# Substitutions at a nanobody interface with a streptococcal DUF1398 protein

The target is a DUF1398 domain-containing protein from Streptococcus.

Target sequence: MFTLENINRGHEQFTGPDFPKLIAYFKELGMVENRVNIQSGLVTYRSTTGQLLEKTGYQVTGLVADKVNRDQFLASLRHHQAGQTDFPTFCQETAEAGIYQWVIDLEAMTCSYVDKTGEPVFVEIIPSVDK

Starting nanobody, numbered sequentially along the chain: QLQLVESGGGLVQAGGSMRLSCAASRNVRYYSMGWHRQAPGKQRELVAKIGTTRITYADSVKGRFTISRDNTKNTVYLQMNSLKVEDTAVYYCAAWPRYGPLEYWGQGTQVTVSS

This is the structural model for those sequences.
Amino acid sequence: MFTLENINRGHEQFTGPDFPKLIAYFKELGMVENRVNIQSGLVTYRSTTGQLLEKTGYQVTGLVADKVNRDQFLASLRHHQAGQTDFPTFCQETAEAGIYQWVIDLEAMTCSYVDKTGEPVFVEIIPSVDK
Amino acid sequence: QLQLVESGGGLVQAGGSMRLSCAASRNVRYYSMGWHRQAPGKQRELVAKIGTTRITYADSVKGRFTISRDNTKNTVYLQMNSLKVEDTAVYYCAAWPRYGPLEYWGQGTQVTVSS
């Protein structure tokens, strides 16, 4: 059940405005964490039993910016949540705004965006989707 | 799994026009869709990309090519006008979901522009 094939099916099916449904689907697979490293492109998924799945995602051009531009990042996030950008474009925009990594914590139901030093720039709450 | 099927390629004279189509096997309303091309001996390059509101073109095709989509048919189009010999390539349809590191590619369709 916790396989890259099933995770990819989730990304394929739940790509619209229903991001919380994607997260609910990942929880049903037994996922507790999804991490995206913007600088390296590494995407990881971790299960409740400690299994780790890794995939090369989008490799940004250049380096993640040393200085954080929080207003630019929040504008990019708003555009992404409105469906204006796909995953590669959002990765590139977050790198330019100084975001090094984001982490979805499926136990806390949060998505944390952190800079090169590991400092949180923004943390959002992911709404639950009831049965 | 999402499948993409290109059609409309072929032989055309320089200065002519051609329209490519790419049909998706399921709903792509929330995907970015686009076209890449690969000429012999060259790397695959972006030609055009269309999201829900944002459209991007390579500099080499601006003003000559137009990308559009019809979400009721799950189809993306590339209208190519004022074709040049250097536009000769295999053209690939592609799709990207919003939230994950996936990409989908068609098998490609040959476009050959004769002088």

All structures and binding outcomes are predicted from modeled complexes rather than measured.

## CDR3 and its neighboring loops

Under Gly100→Asp, in the binder's CDR3, the interface is predicted to become stronger. Glycine only grazes target His11 and Phe87, whereas aspartate rests against the helical His11, plausibly filling unused space. Binder Leu102 also reaches target Lys55, although binder Tyr31 and Arg98 lose hydrogen bonds. This mutant becomes the reference, the best design so far and the basis for further substitutions.

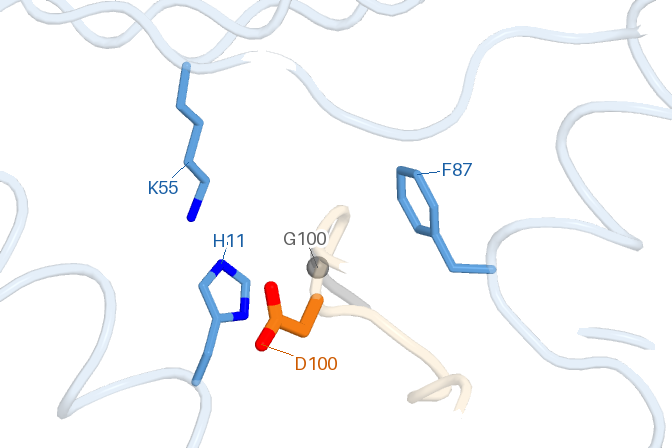
Gly100→Asp beside target His11, Lys55 and Phe87, with the old side chain gray, the new one orange and target residues blue. Here and below, any dashes link polar atoms that lie close in one sampled model; some don't hold up in repeat predictions, and the text doesn't count them.

The mutant combining Tyr30→Gly, Trp96→Leu and Asp100→Ser is predicted to perform far worse than the reference. It yields no reliable pose. In the reference, CDR1 Tyr30 covers the target's Thr15–Pro17 loop, CDR3 Trp96 lies against target Asp86 and Pro88, and Asp100 meets target His11. Removing two aromatic surfaces may be costly, but the three effects cannot be separated.

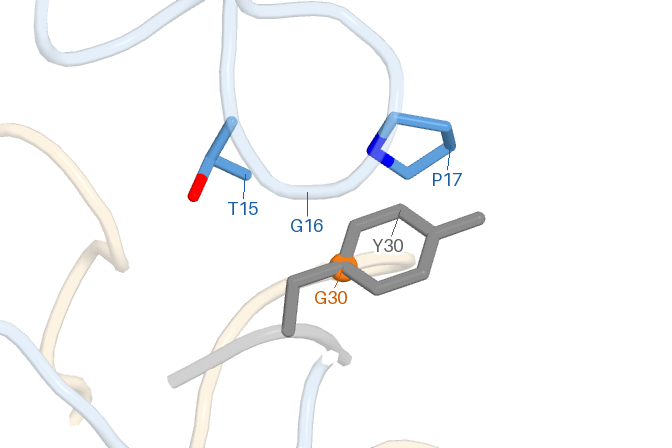
Tyr30→Gly beside target Thr15, Gly16 and Pro17.

With Lys49→Ala, Asp100→Phe and Pro101→Val, predicted binding moves sharply downward. The complex cannot be modeled with confidence. Alanine cannot keep the salt bridge from CDR2 Lys49 to target Asp86, and the other substitutions reshape the CDR3 segment facing target His11. Any of them could be responsible.

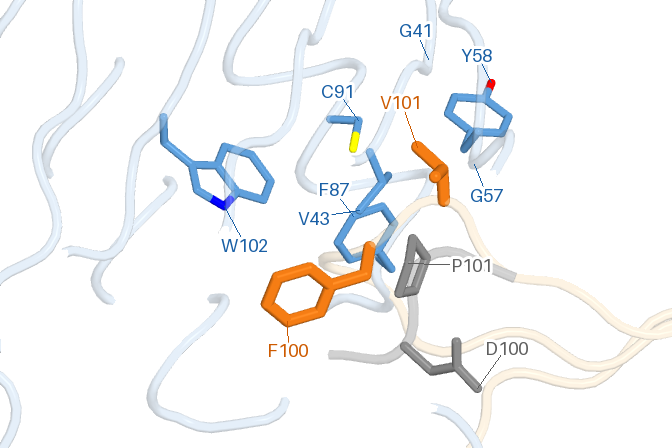
Pro101→Val and Asp100→Phe laid onto the earlier design's pose, near target Val43, Tyr58 and Phe87.

## CDR3 positions 99 and 101

Under Pro101→Leu alone, the interface is expected to weaken. Proline nestles among target His11, Val43, Lys55 and Phe87, with a backbone hydrogen bond to target Tyr58. Leucine instead lies against target Gly57, Tyr58, Phe87 and Pro88, while binder Ser32 and Thr52 lose hydrogen bonds to target Asp86 and Gly83, respectively. The compact, rigid proline ring probably seats the loop better.

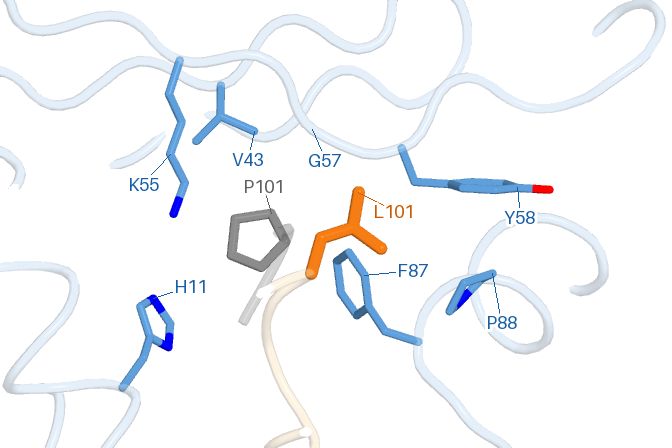
Pro101→Leu among target His11, Val43, Lys55, Tyr58 and Phe87.

The Tyr99→Trp mutant is predicted to outperform the reference. Tyrosine contacts target Phe19 and His80. Tryptophan keeps both, reaches target Thr15 and hydrogen-bonds to the backbone of target Gly16. The larger indole appears to span this site more fully, outweighing a lost backbone bond between binder Arg98 and target Phe87. Trp99 is carried forward with Asp100.

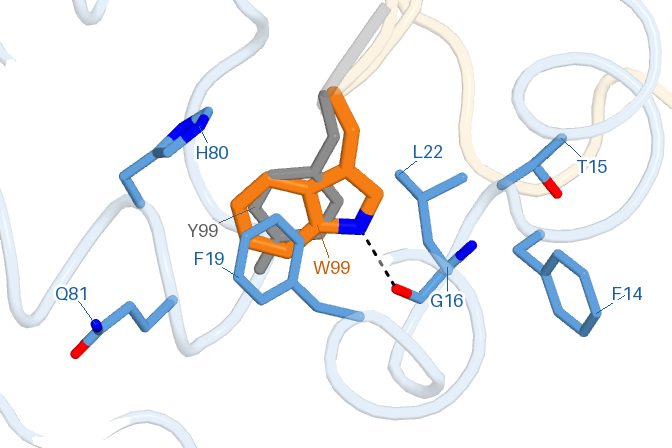
Tyr99→Trp near target Thr15, Gly16, Phe19 and His80.

When Pro101→Leu is repeated on this reference, predicted binding falls steeply. Leucine again leaves target His11, Val43 and Lys55 for the same neighboring patch. Binder Ser32 again loses target Asp86, and binder Tyr30 slips off target Gly16. Trp99 evidently does not make the proline dispensable.

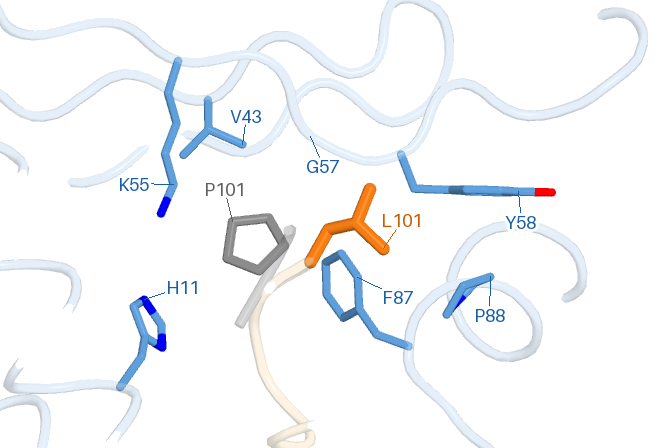
Pro101→Leu near target Val43, Gly57, Tyr58 and Pro88.

## Around target His80 and Gly83

Under Thr52→Lys, in CDR2, the modeled interface becomes neither clearly stronger nor weaker. Threonine hydrogen-bonds to the backbone of target Gly83, whereas the longer lysine lies against that residue and bonds to the backbone of target Ala82. One backbone bond replaces another, apparently an even trade, and the reference keeps threonine.

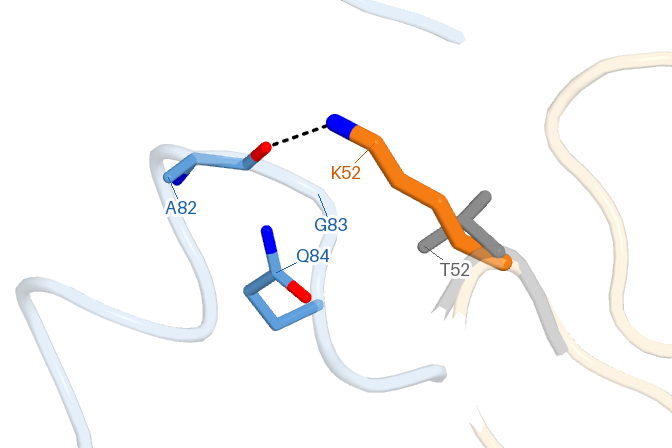
Thr52→Lys beside target Ala82, Gly83 and Gln84.

The mutant carrying Tyr31→Ala, Thr52→Lys and Arg98→Gln performs better than the reference in the predictions. In CDR1, Ala31 gives up tyrosine's contact with target Thr15, while binder Lys52 behaves as before. In CDR3, Gln98 loses arginine's packing against target Gly16 and Gly83, but keeps its backbone bond to target His80 and adds a bond to that residue's backbone. The shorter, neutral amide may suit this helix better, although this mutant alone cannot assign credit. The gain comes despite binder Trp99 losing target Thr15 and binder Pro101 losing its bond to target Tyr58. All three substitutions enter the reference.

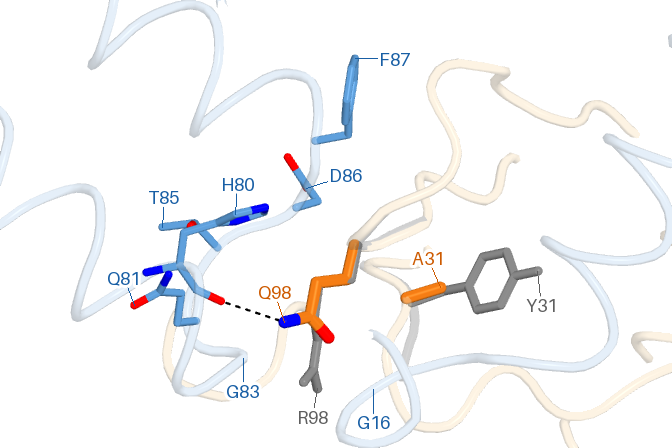
Arg98→Gln and Tyr31→Ala with target Gly16, His80, Gly83 and Asp86.

## The central stretch of CDR3

For Trp99→Leu, the direction of predicted binding is steeply downward. Tryptophan touches target Phe19, His80 and Gln81 and bonds to the backbone of target Gly16, whereas leucine retains only Phe19. Taken with the tyrosine result, this suggests that the site rewards a broad aromatic ring with a well-placed hydrogen-bond donor, beyond simple hydrophobicity.

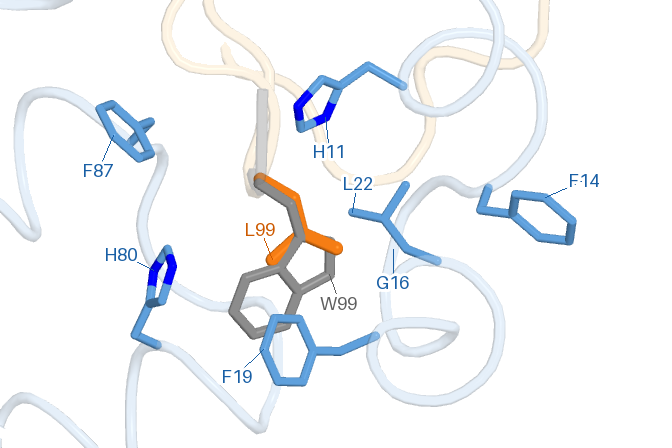
Trp99→Leu near target Gly16, Phe19 and His80.

Under Pro101→Ile, the interface is predicted to become much weaker. No dependable pose shows what replaces proline's contacts with target His11, Val43, Lys55 and Phe87. Like leucine, isoleucine is hydrophobic but bulkier than proline and lacks its ring, again pointing to shape and backbone restraint.

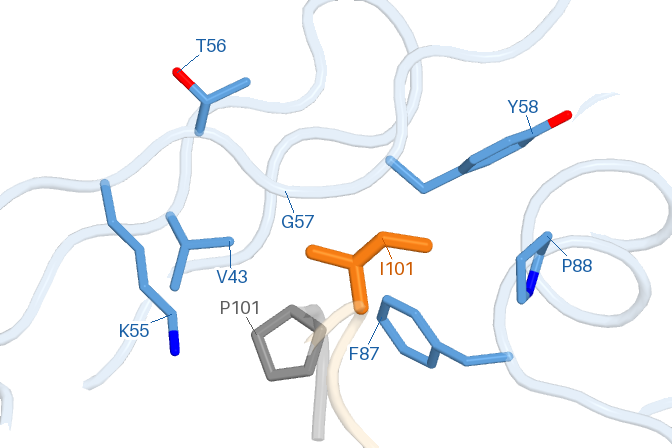
Pro101→Ile near target Val43, Lys55, Tyr58 and Phe87.

The mutant with Ser32→Glu, Pro97→Gln and Asp100→Phe is expected to bind far less well than the reference. Its placement is uncertain. In the reference, CDR1 Ser32 hydrogen-bonds to target Asp86, binder Pro97 pairs backbones with target Phe87, and binder Asp100 touches target His11. Glutamate could repel target Asp86 and the other changes could distort CDR3, but none is isolated.

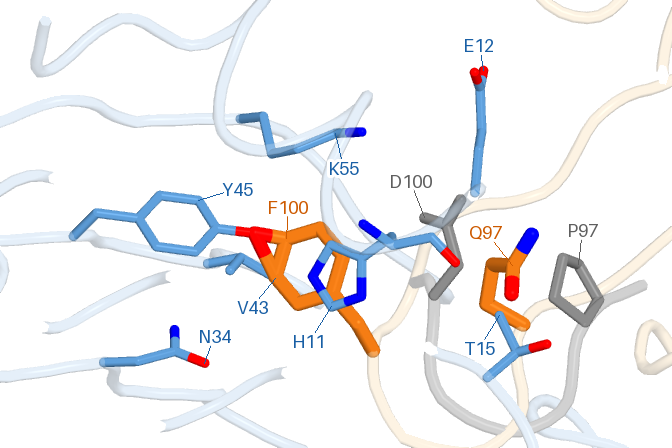
Asp100→Phe and Pro97→Gln with target His11, Glu12, Thr15 and Val43.

With the reversion Gln98→Arg, computed binding declines. Arginine regains its packing against target Gly16 and Gly83, and binder Trp99 recovers target Thr15, but the bond to the backbone of target His80 disappears. This single change supports a contribution from Gln98 to the earlier gain, perhaps because one well-placed hydrogen bond outweighs the extra packing. Glutamine stays.

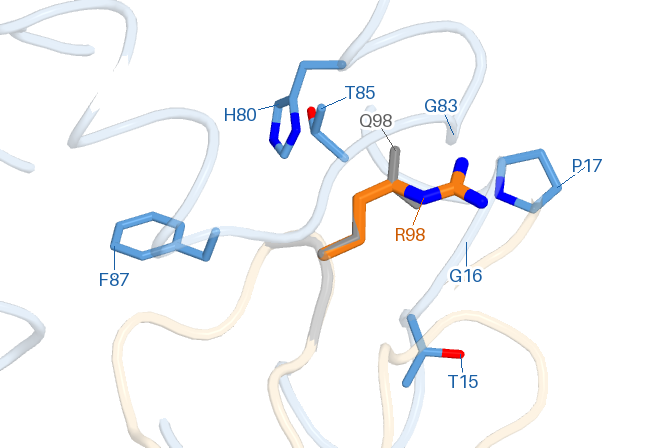
Gln98→Arg near target Gly16, His80 and Gly83.

## Contacts across the CDRs

Under Tyr30→Ile, Lys52→Arg and Leu102→Asp, the predicted interface weakens greatly. Binder Ile30 makes no steady contact where tyrosine covers the target's Thr15–Pro17 loop. Binder Arg52 keeps the bond to target Ala82 while shifting from target Gly83 to Gln84, and binder Asp102 turns packing against target Lys55 into a salt bridge. Lost aromatic cover is one plausible cause, and the new ion pair does not rescue the combination.

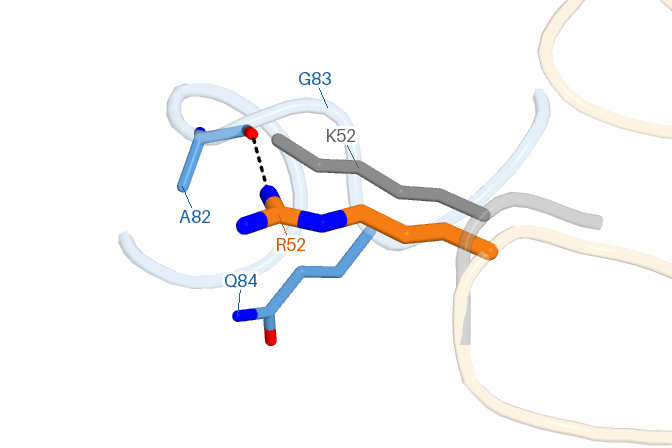
Lys52→Arg beside target Ala82, Gly83 and Gln84.

The mutant combining Lys52→Asn, Gln98→Arg and Asp100→Gly is computed to perform far worse than the reference. Without a trustworthy pose, the fate of the contacts with target Ala82, His80 and His11 is unknown. Two substitutions restore residues that are less favorable in single comparisons, which may explain part of the drop.

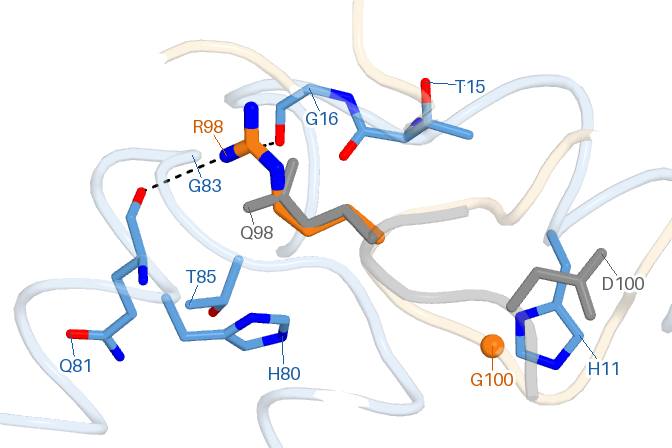
Gln98→Arg and Asp100→Gly with target His11, Gly16 and His80.

With Asn27→Ile, Ser32→Arg and Leu102→Phe, expected binding drops sharply. No well-defined complex emerges. In the reference, CDR1 Asn27 only brushes target Thr15, binder Ser32 sits against target Asp86, and binder Leu102 meets target Lys55. Arginine might be too large despite its complementary charge, but the cause remains unresolved.

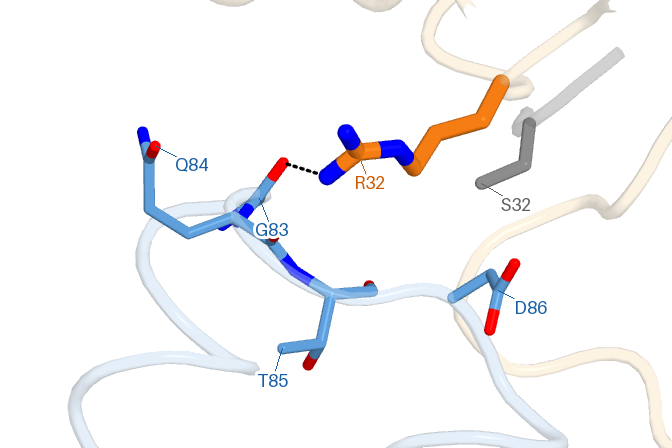
Ser32→Arg beside target Gly83, Gln84, Thr85 and Asp86.

## The whole interface

The best design carries Tyr31→Ala, Thr52→Lys, Arg98→Gln, Tyr99→Trp and Gly100→Asp. It has a confidently modeled interface and is predicted to bind far better than the starting nanobody.

Final sequence: QLQLVESGGGLVQAGGSMRLSCAASRNVRYASMGWHRQAPGKQRELVAKIGKTRITYADSVKGRFTISRDNTKNTVYLQMNSLKVEDTAVYYCAAWPQWDPLEYWGQGTQVTVSS

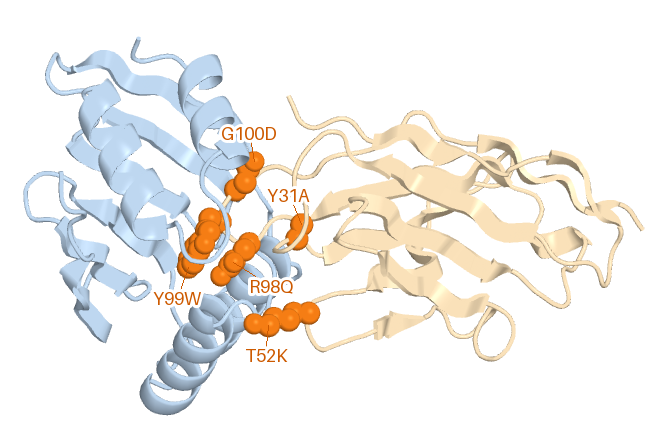
The final complex, with the target pale blue, the binder pale orange and side chains that differ from the start as orange spheres.

The predictions favor an interface carried by CDR3: glutamine at 98 bonding to target His80, tryptophan at 99 spanning target Gly16, Phe19 and His80, aspartate rather than glycine at 100 against target His11, and proline at 101 beside target Val43 and Phe87. On evidence from combined substitutions only, they also favor keeping the binder's aromatic Tyr30 and Trp96 against target loops, small polar Ser32 and positive Lys49 at target Asp86, and Leu102 at target Lys55. Binder position 52 accepts threonine or lysine, and position 31 can do without its ring. The predictions argue against leucine or isoleucine at 101, leucine at 99 and arginine at 98, and more tentatively against long charged residues at 32 or phenylalanine at 100.